Nanobody mutations at the surface of a Roadblock/LAMTOR2 domain

The target was a Roadblock/LAMTOR2 domain-containing protein from Gammaproteobacteria. The site lay mainly on helices near the two ends of its sequence, together with neighbouring loops and the edge of a strand.

Target sequence: MPANTELRDYADSAFGQHMENYAAIDLICLATSDGFPIVSRSLDRIHFELDTLAAASSTLHSVSNAVSKQILLKPFRVAFIESEKGNVAFVSLQLQQGEFVLTMSADESMNIGQLRVMISRLAEQISNNFH

Starting nanobody: QVQLVQSGGGLVQAGGSLRLSCAASVRLSSIFLIGWYRQAPGKQRELVADILNDGGTLYADSGKGRFTISRDNAKNTVYLQMNRLKPEDTAVYYCHAVLKDYGGAQAWGQGTQVTVSS

Structure prediction before any mutation:
């Protein structure tokens, strides 16, 4: 955990900037691939338990990775959950500090393709600073 | 498909200003977001600034307070005003757009060189 302080502070700032500038985004979370939360930002109306979300994203990462490796012989990169009132994306991040999962959810005003671009850009921003 | 035509780059001394332009072949109302990336020699490309259809903007830390993105819907053009330029701003700047379609189709401009001499 102490080794991730610079990552946490950078991500917290970047999440805040995105939440302020892109109204459709309602939650962003960074966790280790084995389920330990690093940092999150969400709108006040969003209720979630951070430890539960981090654990869920770890499970999604492991299962998605297993499927991708079995079928394509390649590691997992991104997964989407399309729901009735919004979409959630999960992106695998390989950083110098280890493997992480970035999660972003947005309301229905941001479609899957737009969400894919937004989470990919945030992931690239983080990766460029901690690769 | 969608074409993004860039203009406005060039050579400028440190402390100077440049305005980059990006003209789209479609109405800006068809575009979800549009903005600029830059890539310096030996470095990875990085976001500089963008503007969403609803007016929301994002600025990378490297240009925050010095760069301003704006749009002119009548001309289907987006502008990046870069002030107080530094040698470290030297890069190829690429206009980038994401369309409103379900797939989030992307378009890139041809790139324009910005060189800031000391």
């Amino acid at each position: 955990m102490p080794a991730n302080t610079e990552l946490r502070d950078y991500a917290d700032s970047a999440f805040g900037q995105h939440m302020e500038n892109y109204a459709a985004i309602d939650l962003i979370c960074l966790a280790t691939s084995d389920g330990f939360p690093i940092v999150s930002r969400s709108l006040d109306r969003i209720h979630f338990e951070l430890d539960t979300l981090a654990a869920a994203s770890s499970t999604l990462h492991s299962v998605s990775n297993a499927v991708s490796k079995q079928i394509l012989l390649k590691p997992f990169r991104v997964a989407f959950i399309e729901s009735e009132k919004g979409n959630v994306a999960f992106v695998s991040l390989q950083l110098q500090q280890g493997e992480f999962v970035l999660t972003m959810s947005a309301d229905e005003s941001m479609n899957i393709g737009q969400l894919r671009v937004m989470i990919s850009r945030l992931a690239e921003q983080i990766s460029n600073n901690f690769h | 498909q969608v074409q993004l035509v860039q203009s406005g780059g060039g050579l400028v001394q440190a402390g100077g200003s440049l305005r980059l332009s990006c003209a789209a072949s479609v109405r800006l109302s068809s575009i979800f977001l549009i903005g600029w990336y830059r890539q310096a020699p030996g470095k990875q490309r990085e976001l500089v600034a963008d503007i969403l259809n609803d007016g929301g903007t994002l600025y990378a830390d490297s240009g925050k307070g010095r760069f301003t993105i704006s749009r002119d819907n009548a001309k289907n053009t987006v502008y990046l005003q870069m002030n107080r330029l530094k040698p470290e701003d030297t890069a190829v700047y690429y206009c980038h757009a994401v369309l409103k379609d379900y797939g989030g189709a992307q378009a890139w401009g041809q790139g324009t060189q910005v060189t800031v001499s000391s």

Residues are numbered sequentially along each chain, without an antibody numbering scheme. All structures and binding effects here came from computation rather than experiment. Each mutant was compared with the parent, meaning the best design up to that point, and mutations always refer to the nanobody.

L58F, in CDR2, left predicted affinity essentially unchanged. Leu58 had rested against the target's Gln17, His18 and Tyr22, whereas phenylalanine only grazed this region. The larger ring apparently found no better fit, and leucine stayed.

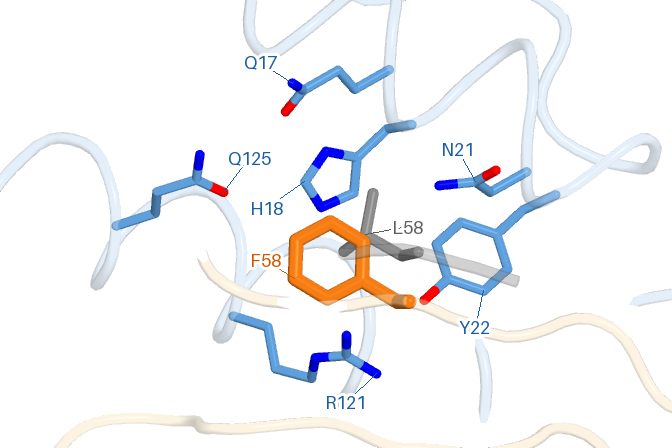
L58F near target Gln17, His18 and Tyr22, with the old side chain gray, the new one orange and target residues blue. Each close-up shows one of several predicted models, with close polar atoms joined by dashes; only those that persist from model to model count as bonds in the text.

Q106E, in CDR3, made little difference to predicted binding. Glutamate preserved the packing on target Val117 and added a salt bridge to Arg116, which also bonded to the backbone of the nanobody's Gly104. Surface ion pairs often barely repay the cost of shedding water, which may have applied here. The parent was kept.

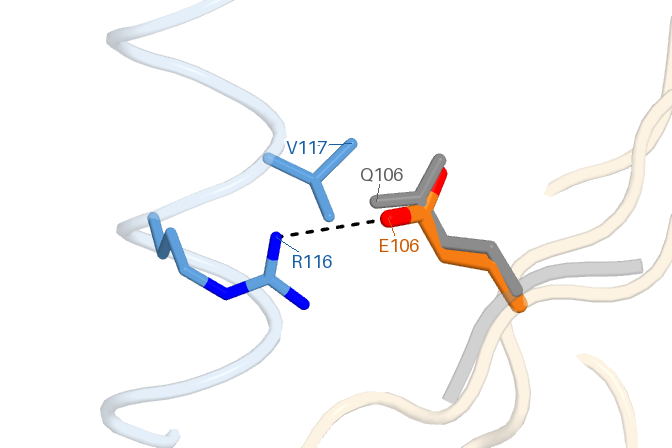
Q106E beside target Arg116 and Val117.

D54Q/V98I/Y102R was predicted to weaken binding. In the parent, Asp54 of CDR2 had no persistent contact. In CDR3, Val98 lay against target Val117, and Tyr102 hydrogen-bonded to Glu82, packed on Ile112 and paired backbones with Gly113. The mutant could not be placed reliably on the target, so the loss could not be traced to any one mutation.

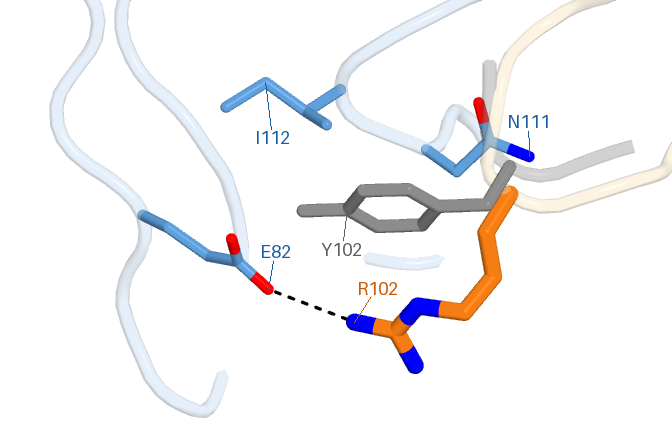
Y102R near target Glu82, Asn111 and Ile112.

Predicted affinity fell with F32L/L33Q/G104N. In CDR1, Phe32 had packed on target Gln114 and Met118, while Leu33, like Gly104 in CDR3, made only glancing contact. Shrinking the aromatic, making its neighbour polar or restricting the glycine's backbone could each have been costly, but the binding mode was too uncertain to tell.

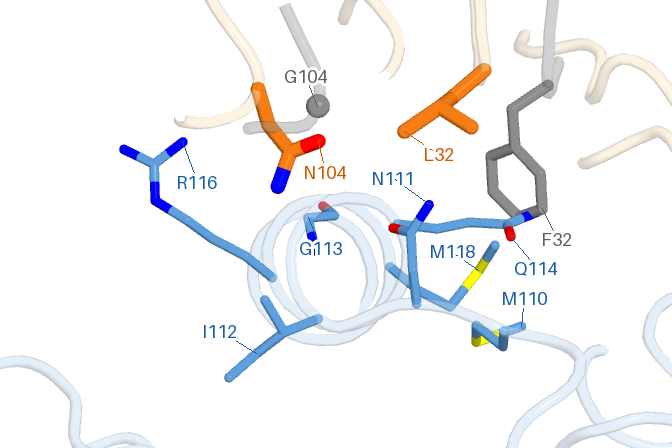
F32L and G104N near target Gly113, Gln114, Arg116 and Met118.

L33K/D50S/G56M was expected to be a weaker binder. Asp50, in CDR2, had formed a salt bridge with target Arg121 and a hydrogen bond with Tyr22, while Gly56 had no lasting contact. Removing the acid while placing a lysine near that arginine plausibly traded attraction for repulsion, although no dependable model of the complex emerged to support this.

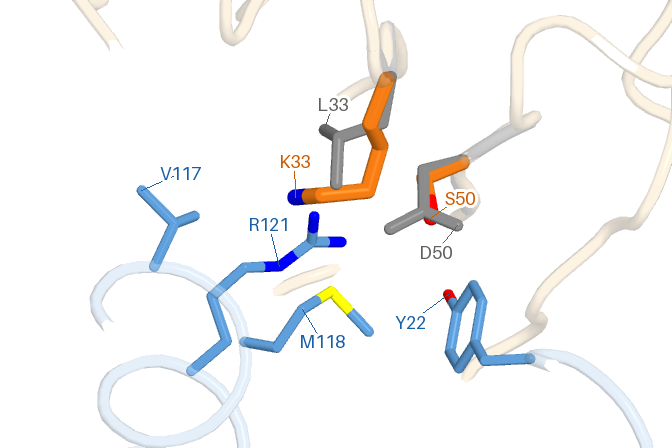
L33K and D50S, laid onto the parent's pose, near target Tyr22, Met118 and Arg121.

F32N/L52V/Y59H also had lower predicted affinity. It cut back Phe32 and the CDR2 residue Leu52, which had leaned on target Tyr22, and replaced Tyr59, whose backbone bonded to Gln17. Lost hydrophobic surface was a reasonable suspect, but again the mutant's position was unresolved. None of these triple mutants was carried forward.

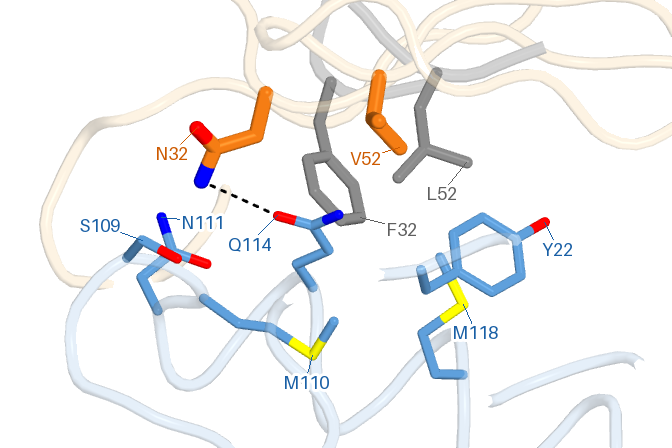
F32N and L52V near target Tyr22, Gln114 and Met118.

G104S had no clear effect on predicted affinity. Where glycine had only skimmed the target, serine packed on Gly113 and hydrogen-bonded to Asn111 and the backbone of Gln114. However, the nanobody's Tyr102 lost its bond to Glu82, so gains and losses may have cancelled. Glycine was retained.

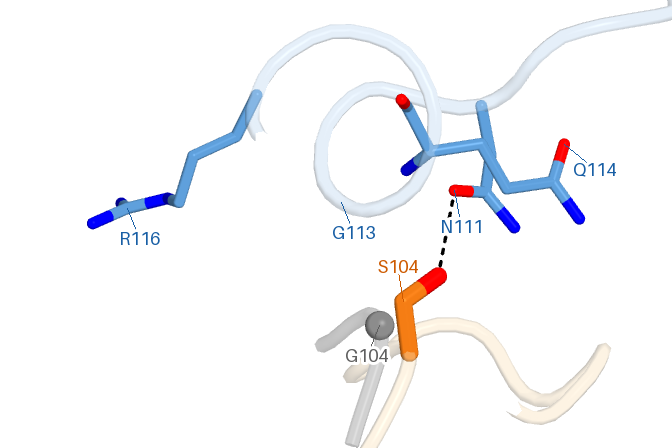
G104S beside target Asn111, Gly113, Gln114 and Arg116.

L52Y/N53D/L58I, all in CDR2, was predicted to strengthen binding and became the parent. Leu52 had packed only on target Tyr22, but tyrosine reached Met118 as well. Asp53 packed on and hydrogen-bonded to Tyr22, where asparagine had made no regular contact, and Ile58 kept Gln17 and His18 while exchanging Tyr22 for Asn21.

Elsewhere, the nanobody's Phe32 and Asp54 closed in on Tyr22, and framework Tyr37 gained a hydrogen bond to Glu124. Asp50 lost its bond to Tyr22, and Gln106 left Val117. Fuller enclosure of the target's Tyr22 ring seemed a likely source of the gain, though this mutant could not divide the credit among its mutations.

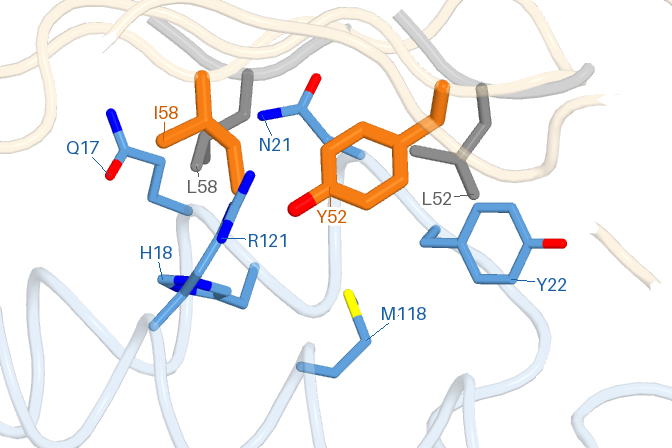
L52Y and L58I among target Gln17, His18, Asn21, Tyr22 and Met118.

Predicted affinity rose with G56L, which was adopted. Glycine had scarcely reached target Asn21, whereas leucine lay across Gln17, His18, Asn21 and Tyr22. The nanobody's Leu33 gained packing on Val117 and Ile58 on Gln125, while Leu47 lost packing on Arg121, Asp53 lost packing on Tyr22, and Thr57 lost its backbone bond to Asn21. Covering a vacant patch with a nonpolar side chain probably outweighed those losses.

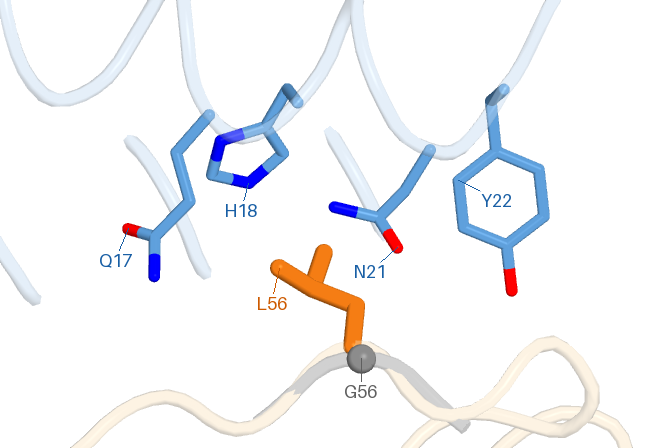
G56L, with the old binder laid onto the new pose, against target Gln17, His18, Asn21 and Tyr22.

Y52K was expected to be a much weaker binder. Lysine still touched target Tyr22 but no longer packed on Met118, and the nanobody shifted. Its Phe32 came off Tyr22 and its Leu33 off Val117 and Arg121, although Ile58 picked up Asn21 and Tyr22. A flexible, charged chain was presumably a poor substitute for a broad ring, particularly near the target's positive Arg121. Tyrosine stayed.

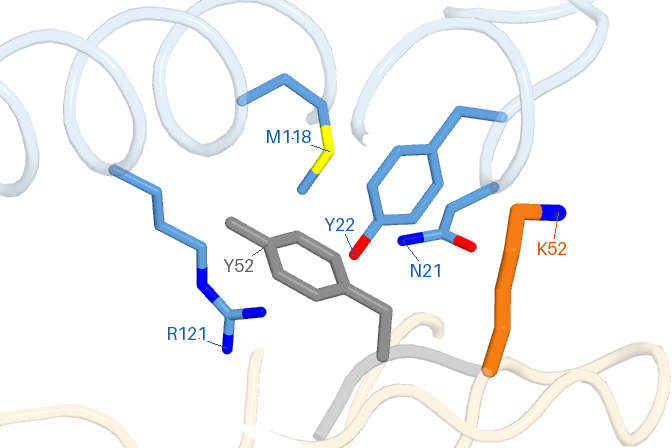
Y52K near target Asn21, Tyr22, Met118 and Arg121.

D54Q on its own raised predicted affinity and was carried forward. Aspartate had packed on target Asn21 and Tyr22 and hydrogen-bonded to the latter. Glutamine kept the packing on Tyr22 and bonded to it through its own backbone, while the nanobody's Asp50 lost packing on Arg121. These contacts did not explain the gain, though removing a negative charge next to the nanobody's Asp53 may have helped.

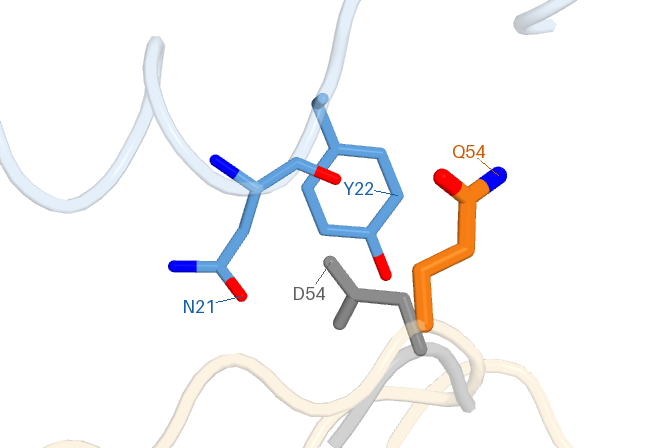
D54Q beside target Asn21 and Tyr22.

Y102R was predicted to strengthen binding further and joined the parent. Tyrosine had hydrogen-bonded to target Glu82 and packed on Ile112. Arginine formed a salt bridge with Glu82, packed on Asn111 and paired backbones with Gly113, while the nanobody's Phe32 gained contact with Val117. A long cationic side chain probably suited that carboxylate better than a neutral hydroxyl. Both this mutation and D54Q had appeared in a weaker triple mutant, so either its V98I or the earlier background may have masked their value.

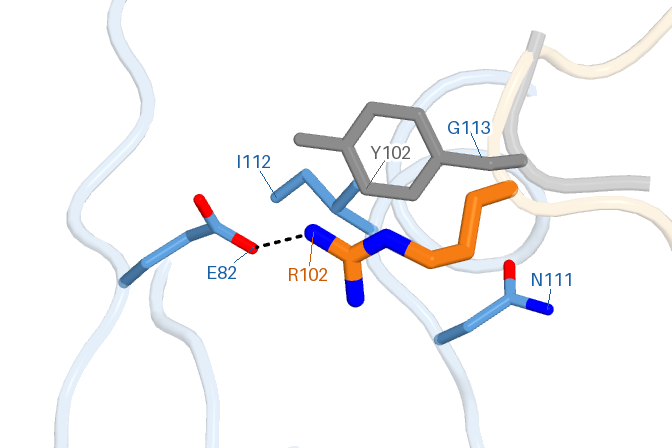
Y102R beside target Glu82, Asn111, Ile112 and Gly113.

Predicted affinity fell sharply with L33Y/Y52L/V98I. Tyr33 added target Met118 to leucine's contacts with Val117 and Arg121, Leu52 held Tyr22 but gave up Met118, and Ile98 packed on Val117 as valine had. The nanobody shifted, and its Arg102 lost the backbone pairing with Gly113. Redistributing bulk in the middle of the interface may have disturbed the fit, and the parent was kept.

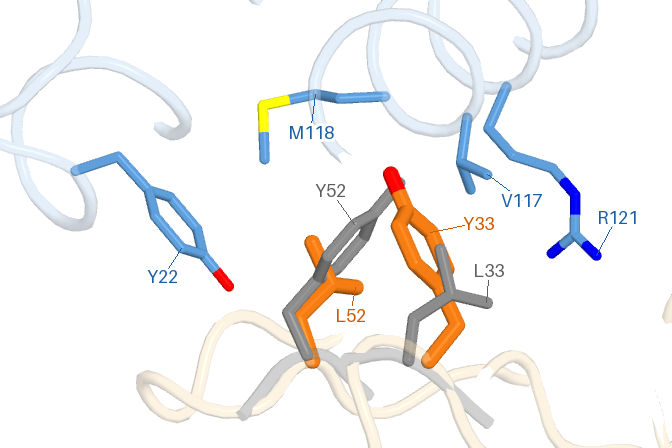
L33Y and Y52L near target Tyr22, Val117, Met118 and Arg121.

Y52L alone also had far lower predicted affinity and was set aside. Leucine remained against target Tyr22 but lost Met118, with no other contact changes apparent. This reversion was thus sufficient for a large loss, suggesting that in this parent the tyrosine ring mattered because it spanned both residues.

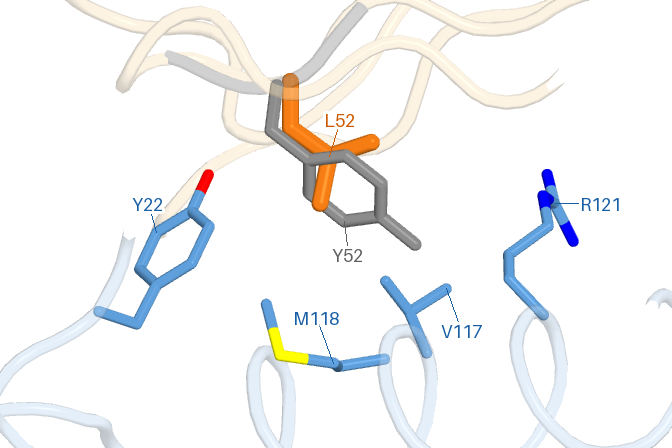
Y52L near target Tyr22 and Met118.

L33Y/Y52L/G103D left predicted affinity about level with the parent's. Leu52 again packed only on target Tyr22, while Tyr33 covered Val117, Met118 and Arg121. In CDR3, Gly103 had brushed Arg116, but aspartate found no stable partner. The nanobody's Tyr37 lost its packing on Arg121 and its contacts with Glu124.

Tyr33 might have compensated at Met118, but it had made the same contact in the much weaker mutant containing V98I. The contacts therefore did not explain why Leu52 was tolerated here, and G103D was never examined alone. The parent stayed.

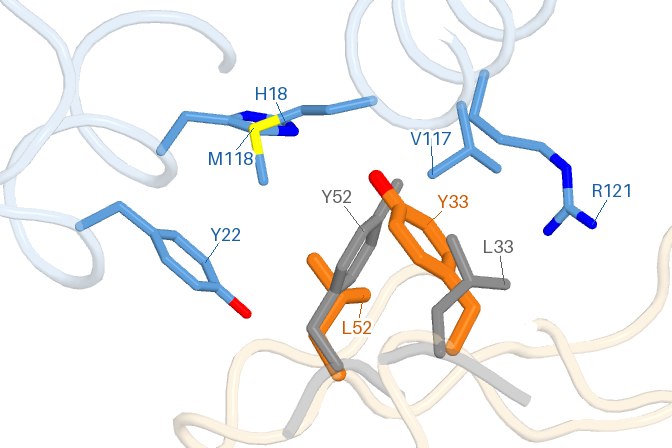
L33Y and Y52L near target His18, Tyr22, Val117, Met118 and Arg121.

The best design overall was L52Y/N53D/D54Q/G56L/L58I/Y102R. It had a confidently modelled interface and was expected to be a much stronger binder than the starting nanobody.

Final nanobody: QVQLVQSGGGLVQAGGSLRLSCAASVRLSSIFLIGWYRQAPGKQRELVADIYDQGLTIYADSGKGRFTISRDNAKNTVYLQMNRLKPEDTAVYYCHAVLKDRGGAQAWGQGTQVTVSS

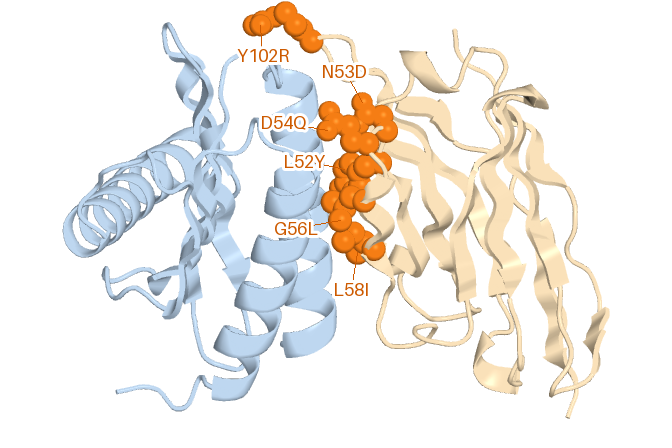
The final complex, with the target pale blue, the nanobody pale orange and side chains that differ from the start as orange spheres.

The predictions favored a binder that wrapped the target's Tyr22 and covered the hydrophobic Val117 and Met118. On the nanobody, that meant an aromatic ring at 52 spanning Tyr22 and Met118, a leucine-like side chain at 56 over the Gln17 to Tyr22 patch, and neutral glutamine at 54 beside Asp53. Phe32, Leu33 and Val98 supplied further nonpolar packing, though none was tested singly. Around this core, the models favored arginine at 102 opposite target Glu82. They also retained Asp50, Tyr37 and His96 against target Arg121, and CDR3 backbone bonds to Asn111 and Gly113.

The clearest things to avoid were lysine at 52 and, without accompanying changes, leucine there. Combinations that shrank Phe32 or removed the Asp50 charge were also disfavored, with less certainty about the cause. Extra bulk at 58 and added polar contacts at 104 or 106 brought no predicted benefit in the starting design.